Substitutions in a minibinder against a ubiquitin-like protease domain protein

The target is a ubiquitin-like protease family profile domain-containing protein from Araneoidea.

Target sequence: MNSQSLCNLACSDSILRSKFGGVYASDELPRTLTGYSCFIVNLDSRAKPGSHWVALAFRNNTCFYFCSFASVPKKGKILNFIKQNSQKLMWNKCRYQSATSFTCGQFCLHFLYKFVRKQTLSPLDSNNIAFNEKFIQRL

Starting minibinder sequence: MSDEEVIKFLERLAKKYGLDPEFAKKKIEEFKKAKSPRKKRKVVKNFLIAIYELGYDPSPEDFKFMYNYMSGFPEELEDEEDDEFGLINLN

Backbone model:
Amino acid sequence: MNSQSLCNLACSDSILRSKFGGVYASDELPRTLTGYSCFIVNLDSRAKPGSHWVALAFRNNTCFYFCSFASVPKKGKILNFIKQNSQKLMWNKCRYQSATSFTCGQFCLHFLYKFVRKQTLSPLDSNNIAFNEKFIQRL
Amino acid sequence: MSDEEVIKFLERLAKKYGLDPEFAKKKIEEFKKAKSPRKKRKVVKNFLIAIYELGYDPSPEDFKFMYNYMSGFPEELEDEEDDEFGLINLN
């Protein structure tokens, strides 16, 4: 899913739209949150074709970093943005995406949708990747 | 959504998608006996899984019902699930 589609889908939800700060390459993040709390970021810089989307959500001086592969933020510009704008980092410990699929953007949107509603990642299930893939494409 | 409405919906799903009658009967009994909202949501999730395993996609209306029920309302959620997130102090 490309950045324009991610923006359009995030803005289609009235609750997420008001909290959504945009979609960025890793090196295009603003210095501050600028009044927003939800972001989608590519792990690649703007000079590269893009590889993987992650979501950042901020609440109560805490950043929630969501990666459908359960990777932590690496040293670099994304982690610097997190440190500049929060005191604690939460990250999902469980993988939800197949290694061979390209559904990471959809997983990020689902996470942000649930985050702004203070809901869990239900019905996603780290023990049923095939279900997650089928479910997330339906969203 | 009342439990009765959910039970009638699950019965309709079983007929509509041709789910195994024994599976449907057992899962509906689990729903009726469940003591927590989490267990009730798991029953609905199992119906969705069963539909997918038969090779069907549920109708948009059926999917929306199941999704909304499985998401729950914030005040209905219990905090007894395993923590899905790890914590790191950035200081």

Every structure and outcome here comes from computation, not from a laboratory measurement.

The first variant, Leu48Ile/Pro58Trp, ranks lower than the starting design, which remains the current lead. Originally, Leu48 in the binder's third helix rests against target Phe131, and the backbone of loop residue Pro58 hydrogen-bonds to target Arg138. The variant cannot be placed reliably on the target, so its contacts offer no explanation.

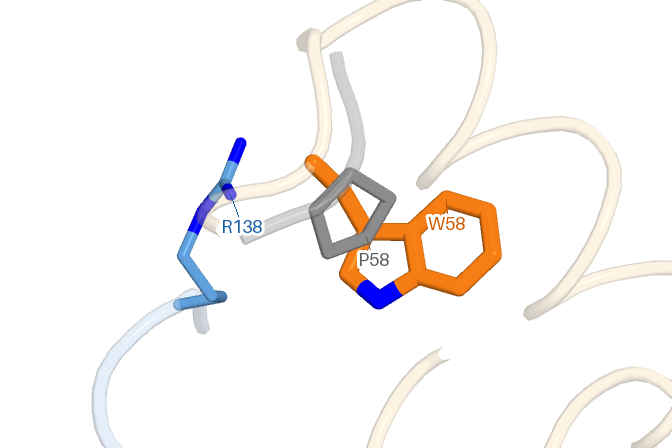
Binder substitution Pro58Trp beside target Arg138, with the old side chain in gray, the new one in orange and the target in blue. Here and below, any dashes link polar atoms that lie close in one sampled model; the text goes by what most predictions agree on, which may be fewer bonds.

Tyr52Phe/Gly86Thr is expected to be a much stronger binder and becomes the current lead. Tyr52, in the third helix, touches target Phe131 and Lys134; phenylalanine also reaches Phe135 and Arg138, perhaps because a ring without a hydroxyl settles more easily against this partly aromatic surface. In the binder's strand, Thr86 keeps glycine's backbone hydrogen bond with target Trp91 and adds packing against it. Binder Gly72, Phe73 and Glu84 gain contacts with the target loop at Gln119 and Thr120, while binder Ser59 loses its bond to Arg138. Both substitutions carry forward, their separate contributions unknown.

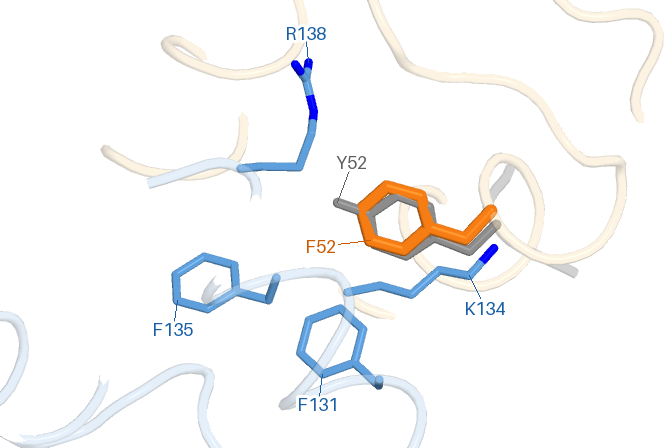
Binder substitution Tyr52Phe with target Phe131, Lys134, Phe135 and Arg138.

Tyr56Gln/Thr86Gly underperforms the current lead in silico. Binder loop position 56 makes no lasting target contact with either side chain. Glycine at 86 preserves the backbone bond to target Trp91 but gives up the packing, and the recently gained contacts with target Gln119 and Thr120 disappear. This suggests that a side chain at 86 is useful.

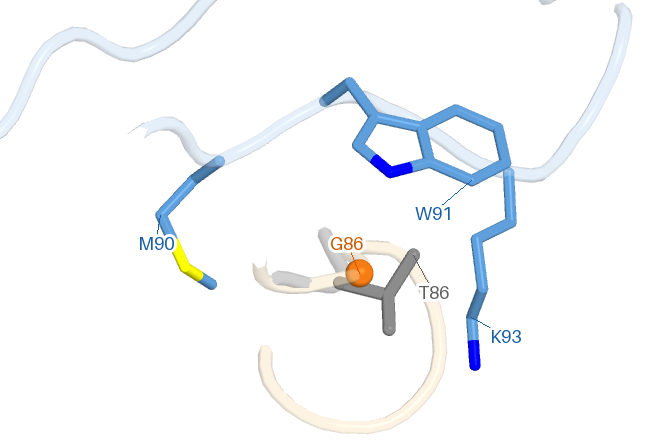
Binder substitution Thr86Gly with target Met90, Trp91 and Lys93.

Asp83Glu/Thr86Gly also ranks lower. Binder residue 83 only grazes target Lys93 as either acid, while Gly86 again loses the packing on target Trp91. The same loop contacts vanish, although binder Leu77 and Glu80 find new ones nearby. The glycine shared by these two variants is the likeliest cause, though it is never tested alone.

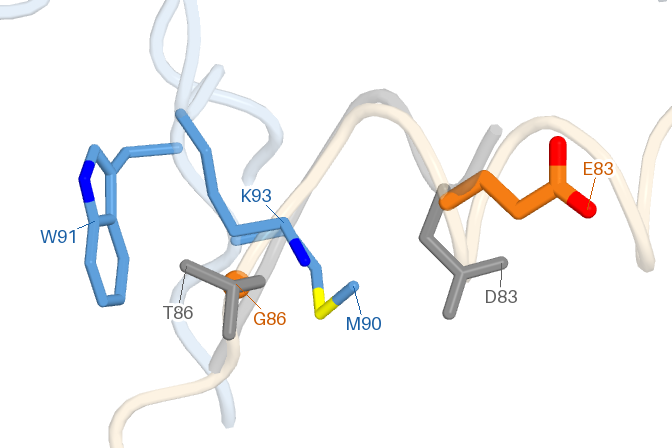
Binder substitutions Asp83Glu/Thr86Gly with target Met90, Trp91 and Lys93.

Ile49Thr/Phe85Val is expected to be a weaker binder than the current lead. From the binder's strand, Phe85 reaches a largely hydrophobic group of target residues: Phe64, Met90, Trp91, Asn92, Phe111 and Leu121. Valine reaches only Met90 and Trp91. In the third helix, the smaller, polar Thr49 scarcely meets target Phe131, against which isoleucine packs. Lost nonpolar contact at either site could account for the result.

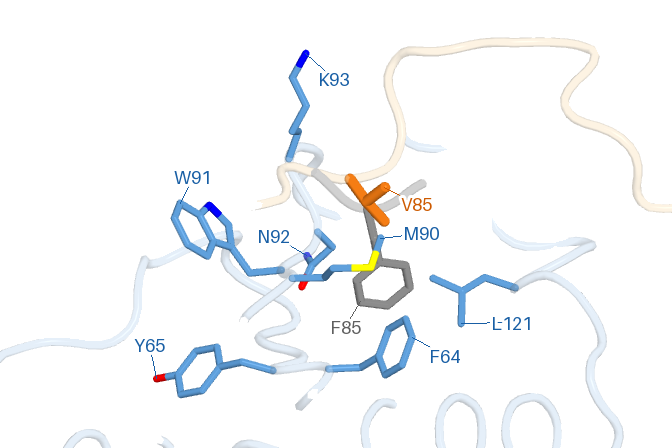
Binder substitution Phe85Val among target residues including Phe64, Met90, Trp91 and Leu121.

Lys45Trp/Pro58Glu ranks far lower. In the current lead, Lys45 of the third helix forms a salt bridge with target Asp125, hydrogen-bonds to the backbone of Pro123 and lies against Phe131. Tryptophan cannot supply that charge, and replacing Pro58 may loosen the binder loop that bonds to target Arg138. These are chemical inferences, since the variant has no dependable modelled position.

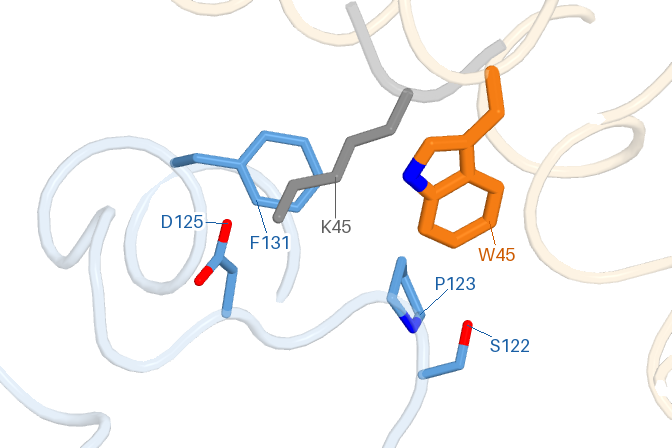
Binder substitution Lys45Trp with target Ser122, Pro123, Asp125 and Phe131.

Pro74Gln/Glu84Met underperforms by a wide margin in silico. Both positions lie in the loop before the binder's strand. Where proline only brushes the target, Gln74 hydrogen-bonds to target Arg59, Lys118 and Gln119. Met84 loses glutamate's contact with target Thr120 and its hydrogen bond to Leu121, but still touches Leu121 and gains a backbone bond with Lys93. The contacts do not explain so large a drop, and they show that added hydrogen bonds need not improve a design.

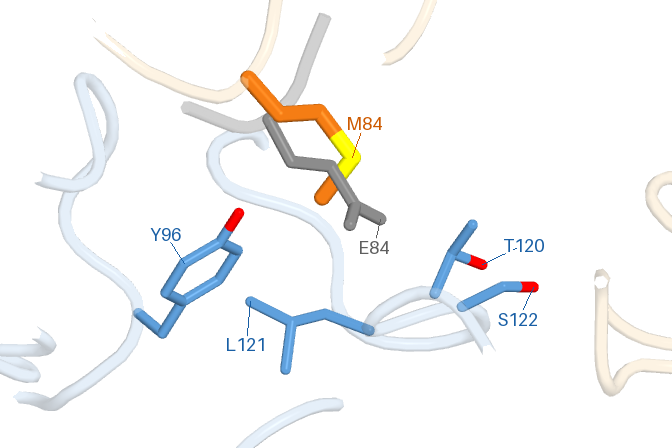
Binder substitution Glu84Met with target Tyr96, Thr120, Leu121 and Ser122.

With Ile49Met/Phe52Leu, the design ranks lower than the current lead. Binder Met49 touches target Phe131 as isoleucine does. Leu52, however, retains only target Lys134, losing Phe131, Phe135 and Arg138. Hydrophobicity alone therefore seems insufficient at 52, where a broad, flat ring covers more of the target helix.

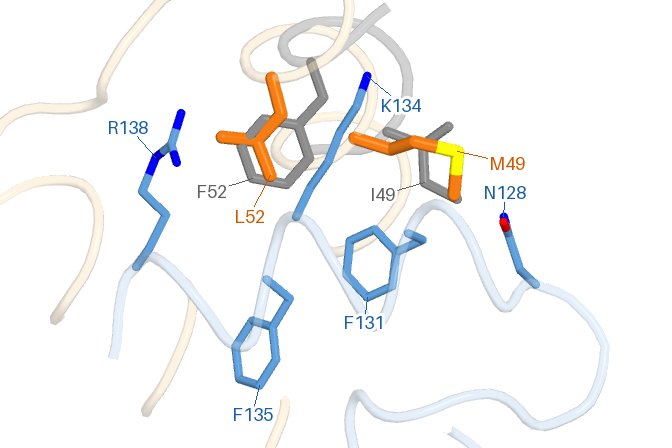
Binder substitutions Ile49Met/Phe52Leu with target Asn128, Phe131, Lys134, Phe135 and Arg138.

Phe52Gly/Glu84Asp is expected to be a much weaker binder. Glycine removes the ring that lies on target Phe131 and Phe135, and it tends to destabilize helices. Aspartate shortens the binder side chain that reaches target Thr120 and Leu121. No trustworthy complex emerges, so neither explanation can be checked.

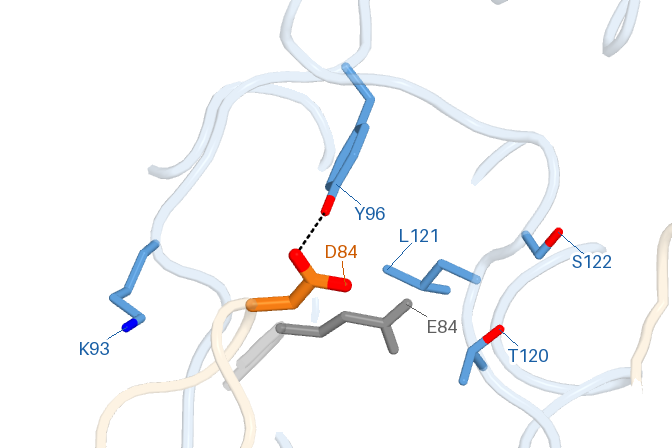
Binder substitution Glu84Asp with target Lys93, Tyr96, Thr120, Leu121 and Ser122.

Lys45Arg/Pro60Asp outperforms the current lead in silico and replaces it. Binder Arg45 keeps lysine's salt bridge to target Asp125, its hydrogen bond to Pro123 and its contact with Phe131, and adds packing against Pro123 and Asp125. In the fourth helix, Pro60 has no steady partner, whereas Asp60 forms a salt bridge with target Arg138, as binder Asp57 now does too. The broader arginine head and the extra charge pairing may both help, and both substitutions carry forward.

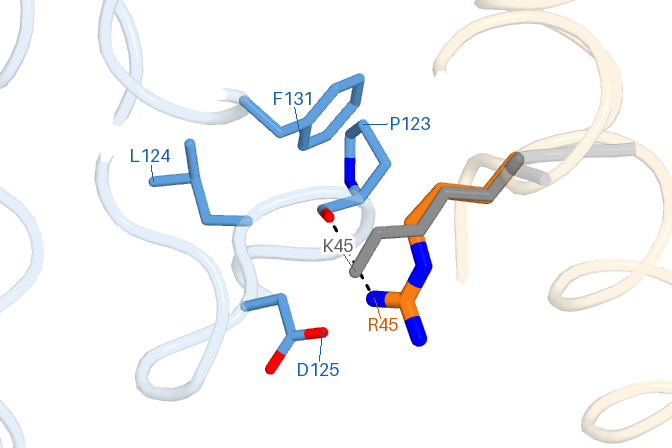
Binder substitution Lys45Arg with target Pro123, Leu124, Asp125 and Phe131.

Phe63Leu/Leu77Pro ranks lower than this new lead. Phe63, in the binder's fourth helix, lies against target Phe135, Arg138 and Leu139, but leucine keeps only Arg138. Pro77 loses a faint loop contact with target Thr120. Binder Tyr67 gains a hydrogen bond to target His110, which apparently does not make up for the lost hydrophobic packing or a stiffer loop.

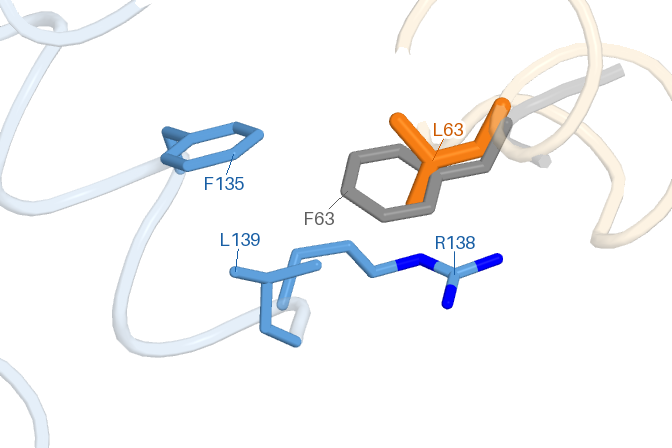
Binder substitution Phe63Leu with target Phe135, Arg138 and Leu139.

Much weaker binding is expected from Asp57Gln/Pro58Tyr. In the current lead, both loop residues hold target Arg138, Asp57 through a salt bridge and Pro58 through its backbone. Glutamine removes the charge and tyrosine removes proline's backbone restraint. Either could matter, but the variant's placement is too uncertain to tell.

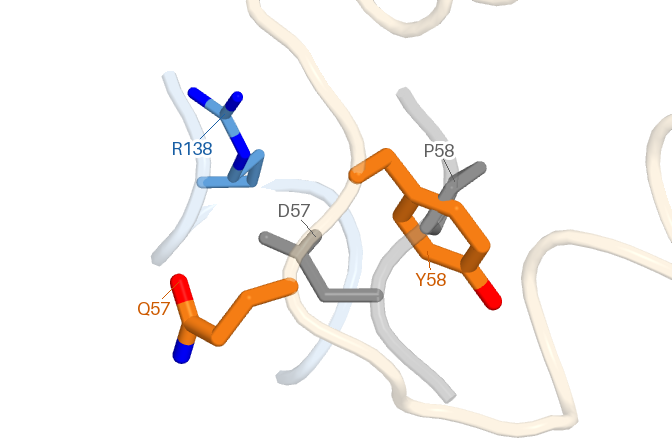
Binder substitutions Asp57Gln/Pro58Tyr with target Arg138.

Phe73Gly/Asn89Asp ranks about level with the current lead and is not carried forward. Binder loop residue 73 loses its packing on target Gln119, and strand residue 89 loses its glancing contacts with target Gln87 and Lys88. These contacts appear to contribute little, even though one involves an aromatic ring.

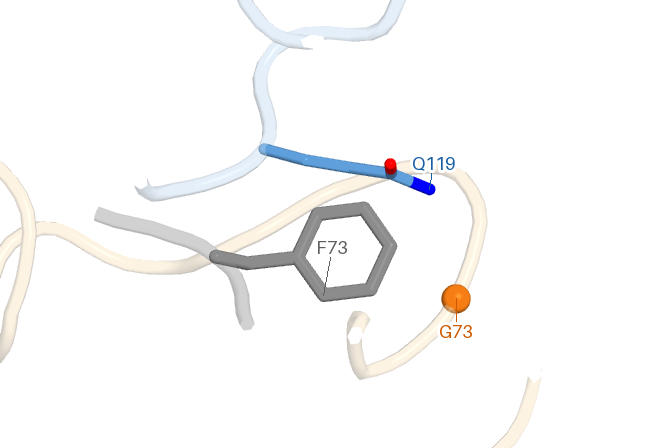
Binder substitution Phe73Gly near target Gln119, with the old binder laid onto the new pose.

Arg45Tyr/Phe85Thr underperforms heavily in silico. Binder Tyr45 still touches target Phe131 and hydrogen-bonds to Asp125, but loses the salt bridge and the contacts with Pro123. Binder Thr85 retains only Met90 of the target cluster that phenylalanine covers. Losing a charge pair and a large hydrophobic contact together plausibly explains the size of the drop.

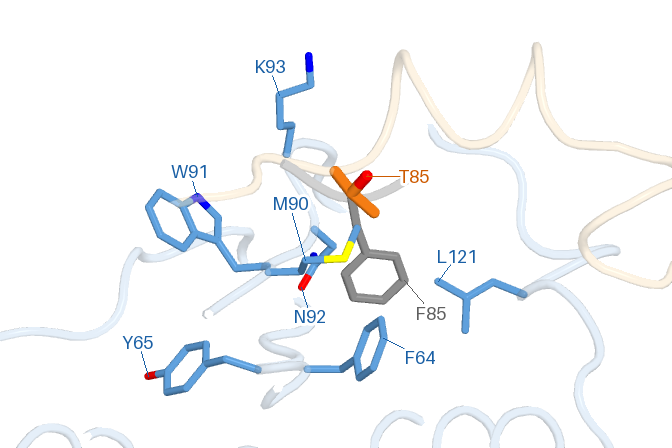
Binder substitution Phe85Thr among target residues including Phe64, Met90, Trp91 and Asn92.

Phe52Ile/Met70Ile ranks far lower than the current lead. Binder Ile52 keeps target Phe131 and Lys134 but misses Phe135. In the fourth helix, Ile70 touches target Ser122 and Pro123 without the backbone hydrogen bond that Met70 makes to Ser122. Both losses may count, as may placing two beta-branched side chains in helices.

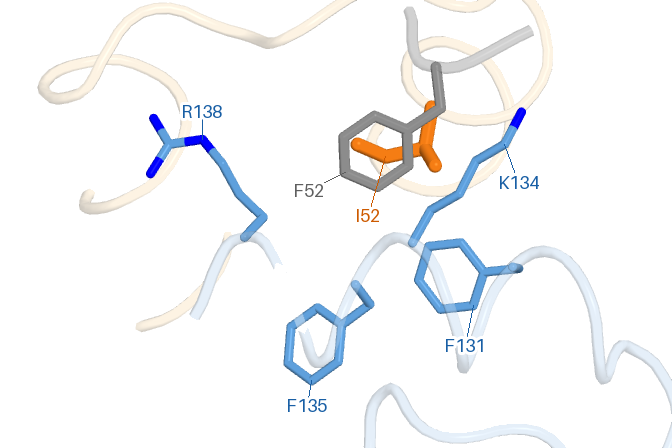
Binder substitution Phe52Ile with target Phe131, Lys134, Phe135 and Arg138.

Phe52Tyr/Phe73Met is expected to be a far weaker binder. Restoring tyrosine at binder position 52 loses the contact with target Phe135, and Met73 no longer holds target Gln119. Because removing the ring at 73 is tolerated in Phe73Gly/Asn89Asp, the tyrosine hydroxyl is the more probable cause.

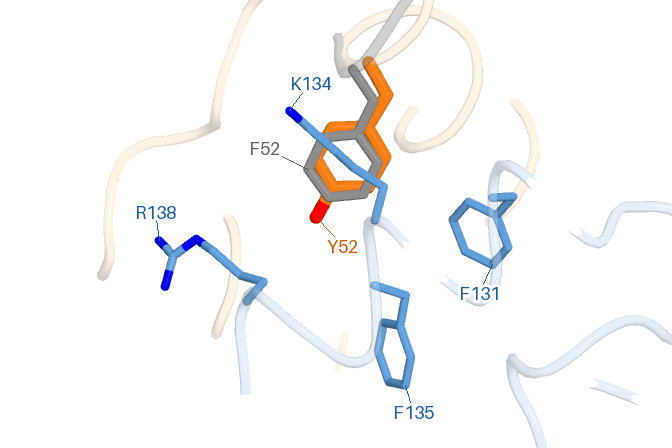
Binder substitution Phe52Tyr with target Phe131, Lys134, Phe135 and Arg138.

In silico, Phe52Glu/Met70Tyr greatly underperforms the current lead. Glutamate puts a charge where the binder meets target Phe131 and Phe135, and tyrosine adds bulk where Met70 meets target Pro123. Both look like poor matches, although no reliable arrangement of the complex is available to confirm this.

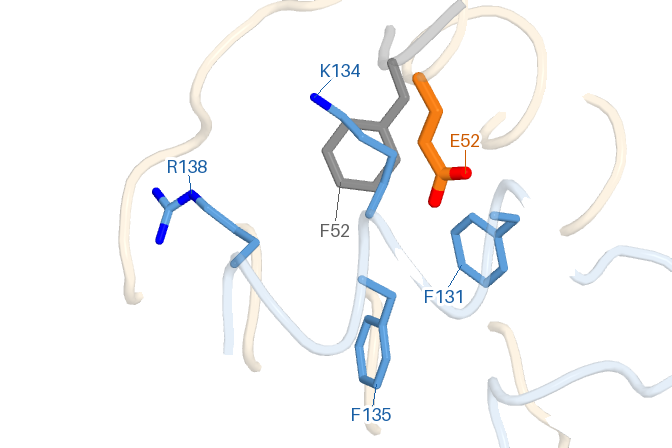
Binder substitution Phe52Glu with target Phe131, Lys134, Phe135 and Arg138, the variant laid onto the earlier design's pose.

Phe85Trp/Thr86Ala ranks higher and becomes the current lead. Binder Trp85 keeps target Phe64, Met90, Trp91, Asn92 and Phe111 and also reaches Phe66, suggesting that this site has room for a larger ring. Ala86 preserves the backbone bond and packing with target Trp91 and adds Lys93, so a methyl group seems sufficient there. The pair advances even though binder Glu84 loses its contacts with target Leu121.

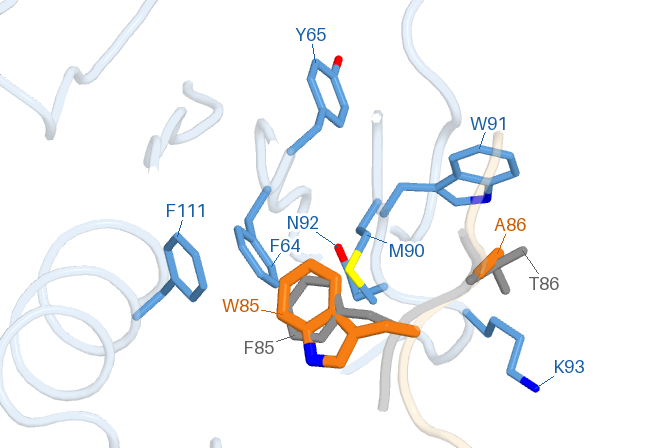
Binder substitutions Phe85Trp/Thr86Ala among target residues including Phe64, Met90, Trp91, Lys93 and Phe111.

Ser71Asp/Leu87Glu is expected to be a much weaker binder than that lead. In the binder's loop, Asp71 turns a marginal contact with target Lys114 into a salt bridge, and in the strand Glu87 touches target Lys88 and Met90 as leucine does. However, backbone bonds from binder Gly72 to target Thr120 and from binder Leu90 to target Gln87 are lost. A charge beside nonpolar Met90 may unsettle the strand, or the new salt bridge may pull the loop out of place.

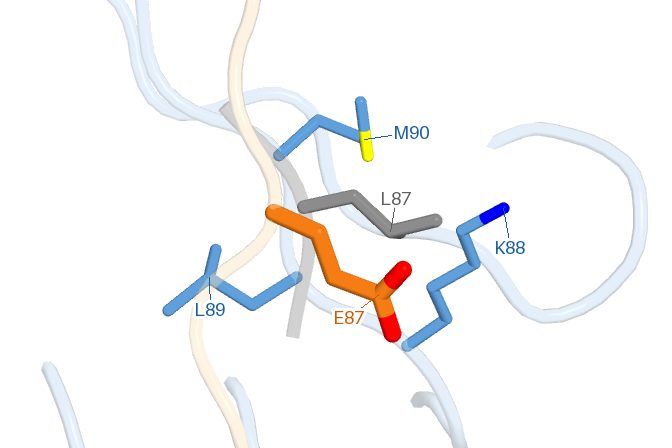
Binder substitution Leu87Glu with target Lys88, Leu89 and Met90.

The best design overall is the lead produced by Phe85Trp/Thr86Ala. Relative to the start it carries Lys45Arg/Tyr52Phe/Pro60Asp/Phe85Trp/Gly86Ala and ranks far higher, with a confidently predicted interface.

Final sequence: MSDEEVIKFLERLAKKYGLDPEFAKKKIEEFKKAKSPRKKRKVVRNFLIAIFELGYDPSDEDFKFMYNYMSGFPEELEDEEDDEWALINLN

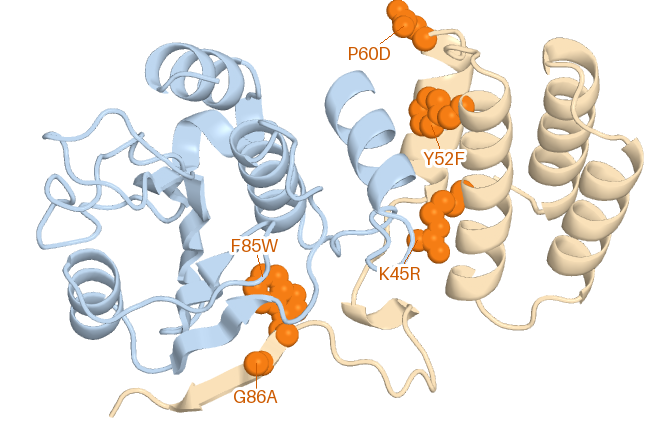
The final complex, with the target in pale blue, the binder in pale orange and side chains that differ from the start as orange spheres.

The predictions favor a binder that engages two target surfaces, though paired substitutions make each positional preference an inference. Along the target helix bearing Phe131 and Phe135, they favor phenylalanine at binder positions 52 and 63, supported by Leu48, Ile49 and Tyr67. Variants with tyrosine, aliphatic residues, glycine or glutamate at 52 all rank lower. Around this patch they favor complementary charges: binder Arg45 facing target Asp125, and binder Asp57 and Asp60 facing target Arg138.

Along the target strand from Lys88 to Asn92, the predictions favor a backbone-paired binder strand with a large aromatic at 85, tryptophan in the best design, a small side chain such as alanine or threonine at 86, and nonpolar leucine at 87. They argue against small residues at 85, glycine at 86, acids at 71 and 87 together, and loss of the positive charge at 45. Binder Pro58, Met70 and Glu84 are best retained, since every variant replacing one ranks lower, while positions 73 and 89 appear more forgiving.